Interviewer: The target is a DUF309 domain-containing protein from Hydrogenimonas.

Target sequence: MGEACKTFIQLIKKCEYYEAHEVLEDIWFPRRFEKDEEILIIKGFINASVAFELVKKGRMEAAKKAWNVYLKYSPLLENSTSEHLPIYKEIEKLLEQKYEQLFRS

Starting nanobody, numbered sequentially along the chain: QVQLVESGGGLVQAGGSLRLSCTASGRSLSDLRVAWFRQAPGKEREFLATVSARDGRIYYMDSVKGRFTISRDKGKNTVYLQMDSLKPEDTAVYYCTALDPFPPGVEYWGQGTQVTVSS

A model of the two together, with the target as the first chain:
Amino acid sequence: MGEACKTFIQLIKKCEYYEAHEVLEDIWFPRRFEKDEEILIIKGFINASVAFELVKKGRMEAAKKAWNVYLKYSPLLENSTSEHLPIYKEIEKLLEQKYEQLFRS
Amino acid sequence: QVQLVESGGGLVQAGGSLRLSCTASGRSLSDLRVAWFRQAPGKEREFLATVSARDGRIYYMDSVKGRFTISRDKGKNTVYLQMDSLKPEDTAVYYCTALDPFPPGVEYWGQGTQVTVSS
């Protein structure tokens, strides 16, 4: 989990949103039927990255739908006891900064 | 419409080998993340192996690593699961599944193929 999250951060900073979603999807897809809080948290992060890629493709309505999935799961960070919470909070801040940059225009 | 069809299941002796195929119609599997899952009677679905879209990154569950091999043949629009050193506990229905990365959340499943490993 931690290494994938570090790679995700680097790719988001490079605006490589397609690659970023794949890094976390590698973890999420095998485990997507688990009702685990961390799996739901990274599902939100995946969809935020997909939203940013859809903005690059000019698909703003689809981008907003994907971002709403991120907003559905981001509240889980408030009460999480995960050992990865520090890096999840770092990702949350990065994604919200990118949202302001991409959706304000 | 994407359809996935699994084949290659059957009855095999312990220690034997079997190759499963997942053939897609309607779309290229190289544009989709593909995985193999299995489900034994009375158990939850178990992830086995996956191959990512485009760059083809592969991941195996530890329980099958070294015995099972996932591969892709773009020319036949087919993903394989080569299963070697089969054990009775590998007896299950094996499913192929695919995930569309864009738009997110669209998943396709095959009907499954039965694998039975006798002791």

Designer: All structures and outcomes here are computed predictions, not measurements.

Interviewer: Would the P101A variant be a stronger or weaker binding candidate?

Designer: Much stronger, the predictions suggest. Pro101, in CDR3, only grazes the target's Tyr18, His21 and Val50. Ala101 makes a backbone hydrogen bond to His21, plausibly because alanine has the amide hydrogen that proline lacks. This becomes the template, the design that further changes build on.

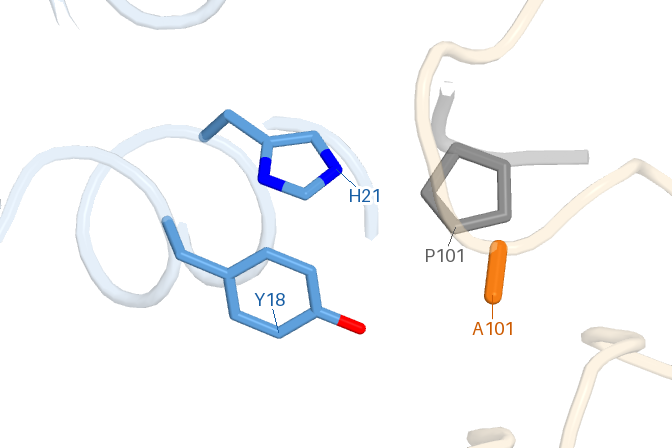
P101A beside the target's Tyr18 and His21, with the old side chain gray, the new one orange and target residues blue. These views use one predicted model apiece and draw its polar contacts as dashes; a bond that most other predictions lack is treated as absent in the text.

Interviewer: Should I prioritize P103D when choosing binders to make?

Designer: No, predicted binding falls sharply. Pro103 in CDR3 brushes the target's Val50 and Arg59. Aspartate forms a salt bridge with Arg59, but the binder's Ala101 and Phe102 lose their hydrogen bond and packing, respectively, with target His21. Proline may be holding the loop in shape.

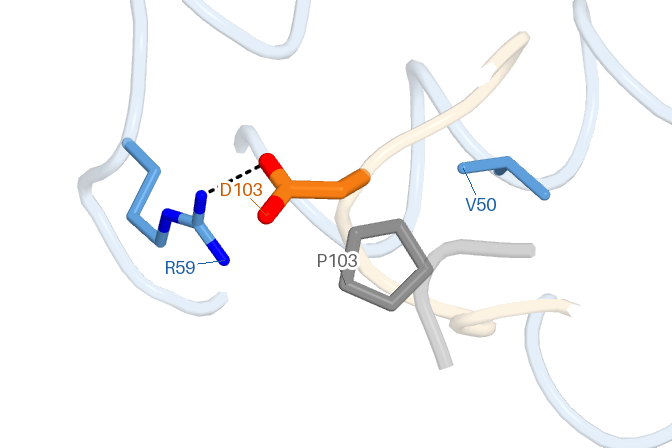
P103D with the target's Val50 and Arg59.

Interviewer: Would T50V count as an affinity-maturing change?

Designer: No, it badly erodes predicted affinity. Thr50 in CDR2 lies at the edge of contact with the target's Phe29. Valine replaces its hydroxyl with a methyl, and no reliable binding arrangement emerges, so contacts cannot explain the loss.

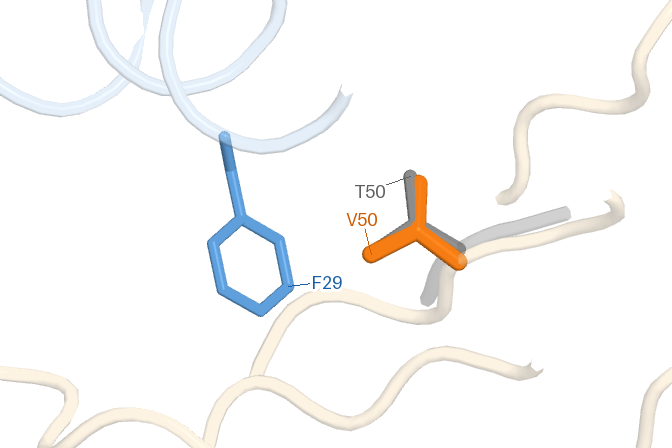
T50V with the target's Phe29.

Interviewer: How does R33L alter recognition of the target?

Designer: Predicted recognition worsens greatly. Arg33 in CDR1 rests against the target's Glu25 and Phe29 and forms salt bridges with Glu25 and Asp26. Leucine keeps the packing but neither bridge, which suggests this acidic stretch of helix needs a polar partner.

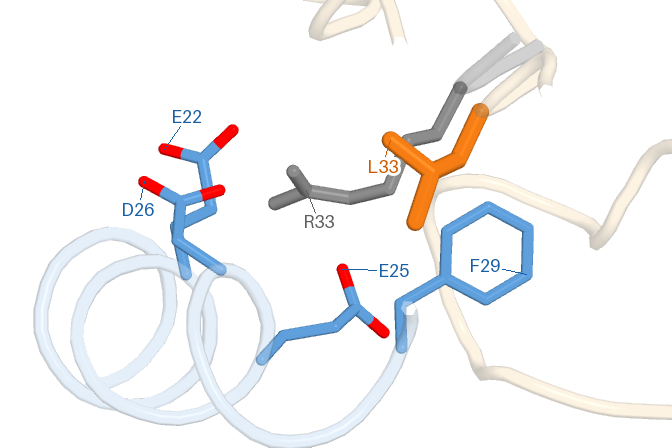
R33L with the target's Glu22, Glu25, Asp26 and Phe29.

Interviewer: How would you describe the impact of T50S/T97D/L99V on binding?

Designer: Negative, by prediction. Ser50 now lies against the target's Phe29, and Asp97 in CDR3 turns a hydrogen bond with target Arg32 into a salt bridge. The shorter Val99 keeps Phe29 but loses target Glu25. That may matter, though the three changes cannot be separated.

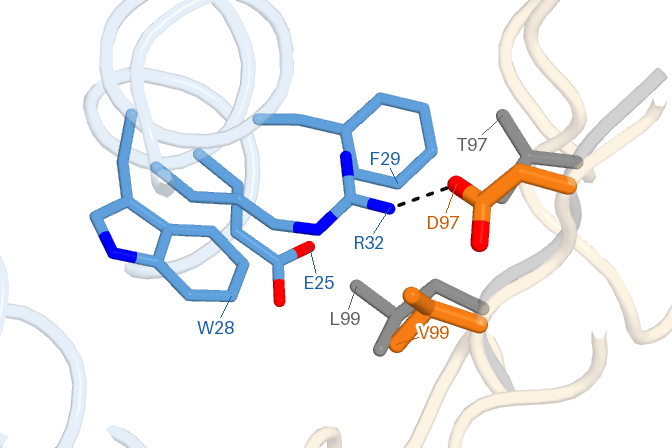
L99V and T97D with the target's Glu25, Trp28, Phe29 and Arg32.

Interviewer: Would Y59L make a stronger or weaker candidate?

Designer: Neither; its predicted binding is about equivalent. Tyr59 in CDR2 has no consistent target contact, while leucine leans on the target's Asp26. A hydrocarbon side chain probably gains little beside a carboxylate. The template keeps tyrosine.

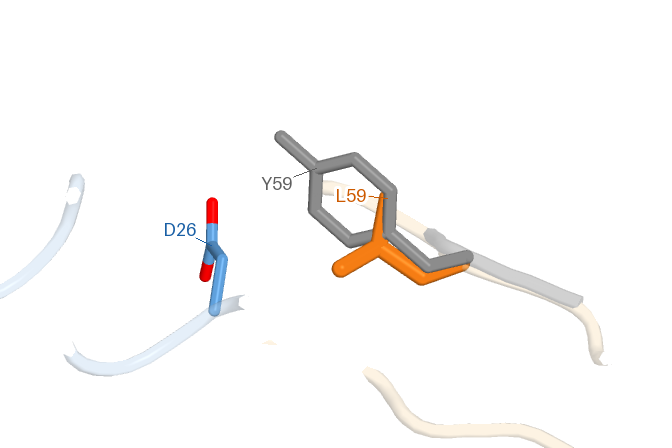
Y59L with the target's Asp26.

Interviewer: Does R33N deserve priority?

Designer: No, expected binding falls. Asparagine hydrogen-bonds to the target's Glu25 and still meets Phe29, but arginine's salt bridges to Glu25 and Asp26 are gone. The loss is milder than with leucine, so a neutral polar group seems a partial substitute for the charge.

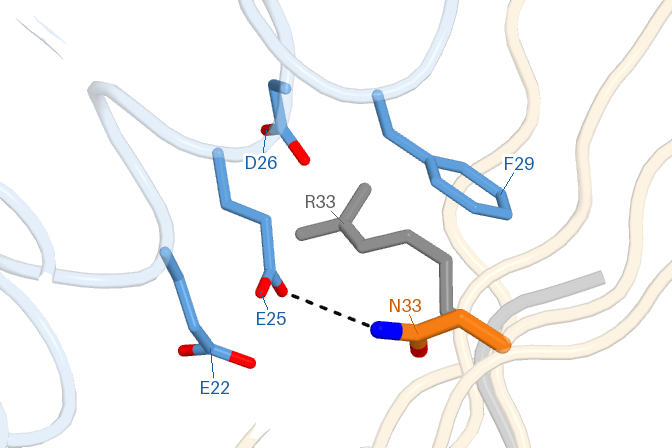
R33N with the target's Glu22, Glu25, Asp26 and Phe29.

Interviewer: Would A35V mature affinity?

Designer: No, predicted affinity drops steeply. Ala35, at the end of CDR1, sits against the target's Phe29. With valine, the complex has no dependable modelled arrangement. A branched side chain may crowd the ring, but there are no contacts to confirm that.

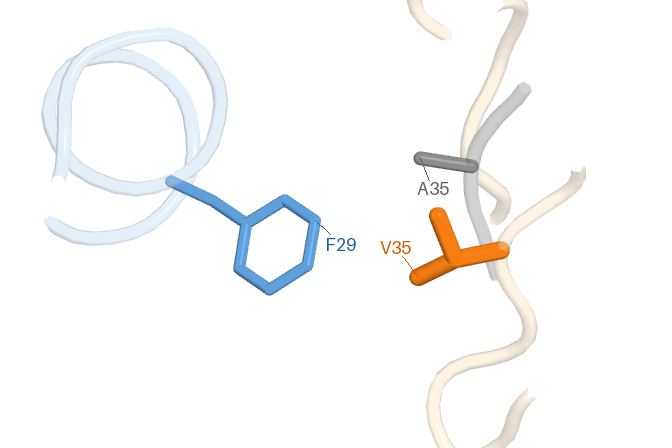
A35V with the target's Phe29.

Interviewer: What does R33G/Y59N/L99F do to recognition?

Designer: It is predicted to become much worse. Gly33 gives up all of arginine's contacts, Asn59 merely skims the target's Asp26, and Phe99 meets target Phe29 but not Glu25. Losing Arg33 is a likely contributor, given the single changes there, but the others may share the cost.

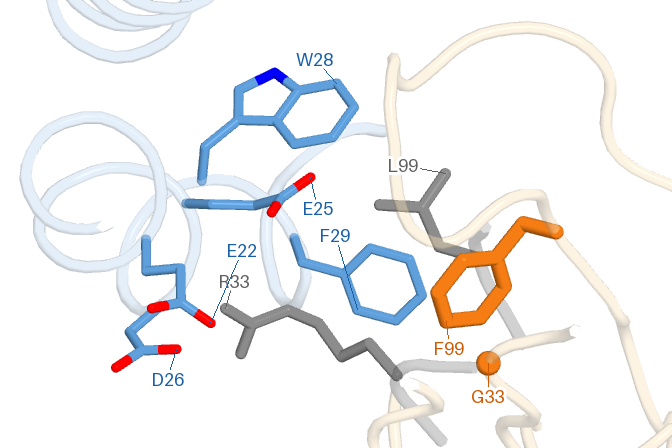
R33G and L99F with the target's Glu22, Glu25, Asp26, Trp28 and Phe29.

Interviewer: What impact does P103I have on binding?

Designer: A strongly negative one, in the predictions. Isoleucine makes no lasting target contact, and the binder's Ala101 and Phe102 again lose their interactions with target His21. A charged and a hydrophobic replacement both do this, which points to a structural role for proline.

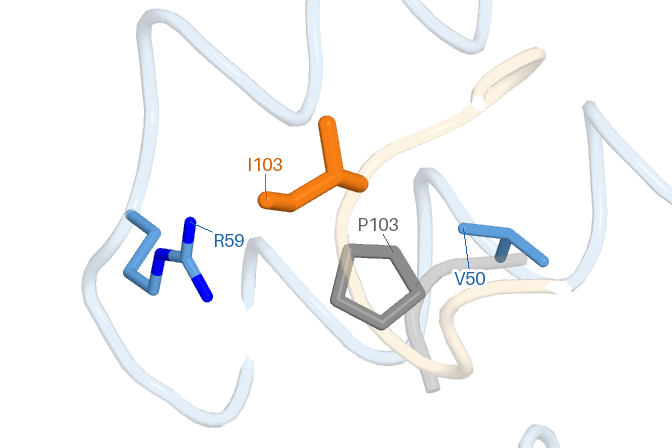
P103I with the target's Val50 and Arg59.

Interviewer: Is L99Y a stronger or weaker candidate?

Designer: Stronger, as modelled. Leu99 in CDR3 contacts the target's Glu25 and Phe29; tyrosine keeps both and adds Trp28. Its ring probably suits those aromatic neighbours. The binder's Phe47 and Thr50 also settle against Phe29, and Tyr59 against target Pro30. Although the hydrogen bonds from binder Thr97 and Ala101 disappear, this becomes the template.

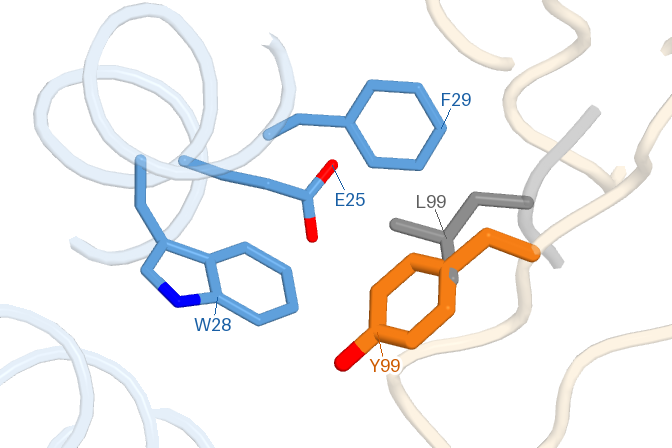
L99Y with the target's Glu25, Trp28 and Phe29.

Interviewer: Should I prioritize L32F/D55R/F102L?

Designer: Yes, predicted binding rises. Asp55 in CDR2 sits near the target's Glu22, a like charge. Arg55 instead lies along Glu19, Glu22 and Val23, with a backbone hydrogen bond to Glu22. Nearby, binder Ala53 gains contacts with target Tyr18 and Glu22, and binder Arg54 a salt bridge with Glu19.

In CDR3, Leu102 keeps phenylalanine's contacts with the target's Tyr18, Val50, Glu53 and Leu54, trades His21 for Lys57, and adds a backbone hydrogen bond to Arg59. Position 32 in CDR1 stays out of contact. Relieving the repulsion is a plausible reason, but no change is isolated. All three enter the template.

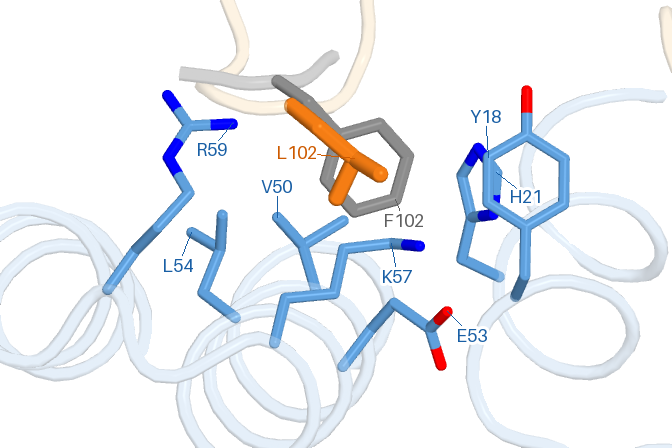
F102L with the target's Tyr18, His21, Val50, Glu53, Leu54, Lys57 and Arg59.

Interviewer: Is D31E/A35I/Y59P affinity-maturing?

Designer: No, computed affinity erodes severely. Asp31 in CDR1 has a backbone hydrogen bond to the target's Tyr18, which Glu31 only brushes. Pro59 meets target Asp26 instead of Pro30. Ile35 still contacts target Phe29, but the binder's Phe47 and Thr50 lose it. Crowding at position 35 would fit the valine result, though any of the three could be responsible.

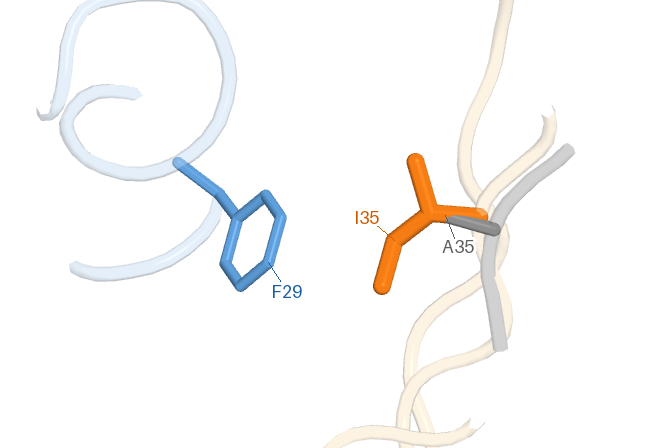
A35I with the target's Phe29.

Interviewer: How does S52T affect recognition?

Designer: Predicted recognition deteriorates sharply. Serine and threonine at this CDR2 position both make only glancing contact with the target's Glu22 and Asp26. However, the neighbouring binder Ala53 loses target Tyr18 and its hydrogen bond to Glu22, and binder Thr50 loses target Phe29. The extra methyl may displace the loop.

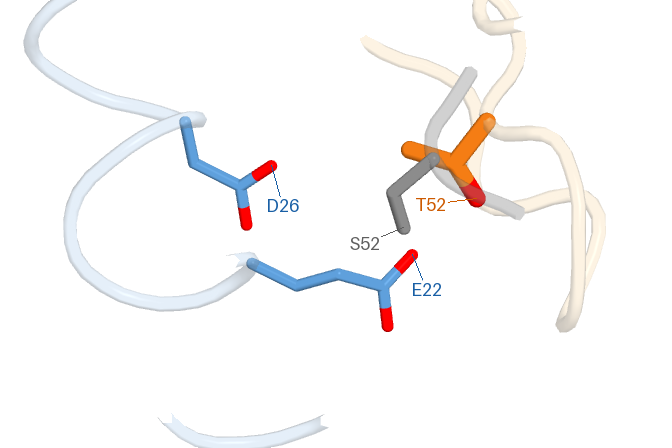
S52T with the target's Glu22 and Asp26.

Interviewer: And the impact of A53I on binding?

Designer: Negative, the predictions say. Ala53 nestles against the target's Tyr18 and makes a backbone hydrogen bond to Glu22; isoleucine does neither. The binder's Arg54 and Arg55 also lose their backbone bonds to Glu22, and Arg54 its salt bridge to Glu19. Bulk here probably keeps CDR2 from seating against the helix.

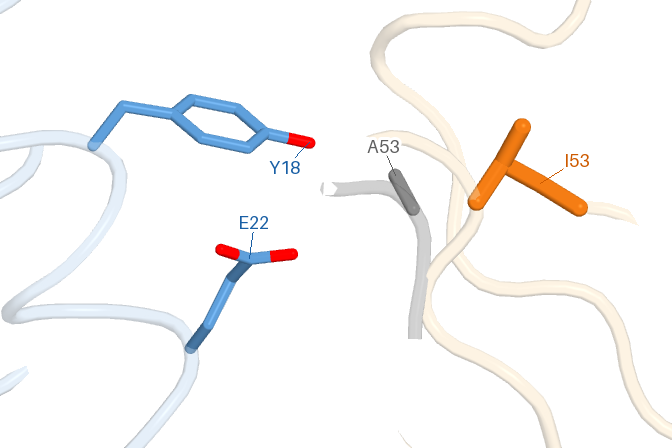
A53I with the target's Tyr18 and Glu22.

Interviewer: Would S28P/R57T/P104G be stronger or weaker?

Designer: It is predicted to be stronger. Arg57 in CDR2 rests on the target's Asp26, and threonine keeps that contact while adding a hydrogen bond. Position 28 in CDR1 remains away from the target, while Gly104 in CDR3 gives up proline's contact with target Val50. The new bond may help, as may altered loop flexibility, but the credit cannot be divided. This becomes the template.

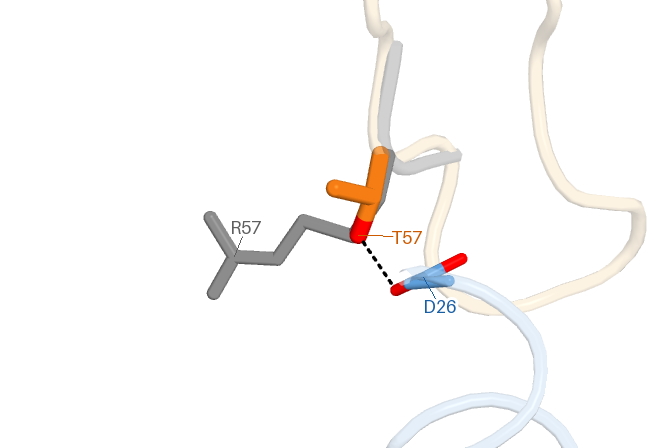
R57T with the target's Asp26.

Interviewer: Should A53G/I58T/E107R be a priority?

Designer: No, expected binding falls a long way. Glu107 in CDR3 forms a salt bridge with the target's Arg32, whereas Arg107 puts two positive charges together. Gly53 keeps the backbone bond to target Glu22 but loses Tyr18, and position 58 in CDR2 makes no steady contact either way. The charge reversal is a plausible cause, though it is not isolated.

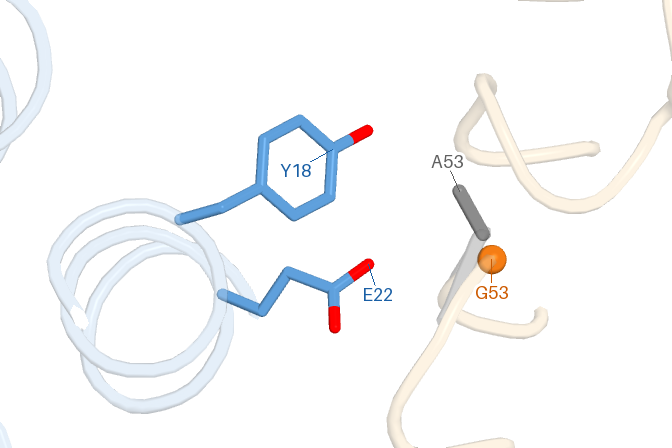
A53G with the target's Tyr18 and Glu22.

Interviewer: Which design comes out best overall?

Designer: The template carrying S28P/L32F/D55R/R57T/L99Y/P101A/F102L/P104G. Its predicted binding is far better than the starting nanobody's, and its interface is modelled with confidence.

Final sequence: QVQLVESGGGLVQAGGSLRLSCTASGRPLSDFRVAWFRQAPGKEREFLATVSARRGTIYYMDSVKGRFTISRDKGKNTVYLQMDSLKPEDTAVYYCTAYDALPGGVEYWGQGTQVTVSS

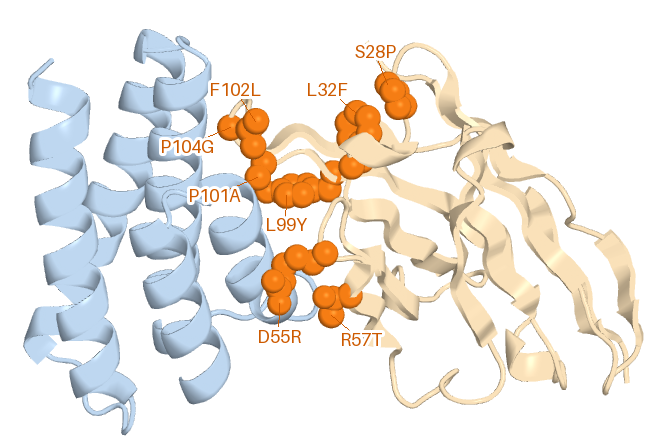
The whole final complex, with the target pale blue, the binder pale orange and side chains that differ from the start as orange spheres.

Interviewer: What does this target want from a binder?

Designer: The predictions favor positive and polar groups along the target's acidic stretch of Glu19, Glu22, Glu25 and Asp26. Binder Arg33 has the clearest support, joined by Arg54, Arg55, Thr57 and the CDR2 backbone. The target's Arg32 appears to suit an acidic partner such as Glu107.

Around the target's Trp28, Phe29 and Pro30, they favor close packing, with Tyr99 and the framework's Phe47 alongside the smaller Ala35 and Thr50. Binder Leu102 covers the target's Tyr18 and Leu54, while Asp31 and Ala53 also meet Tyr18. Within CDR3, alanine is preferred to proline at 101, but proline is preferred at 103.

They argue against removing the charge at binder position 33, adding bulk at 35, 52 or 53, putting valine at 50, and placing like charges face to face. A new salt bridge is no guarantee of better predicted binding when neighbouring contacts are lost with it.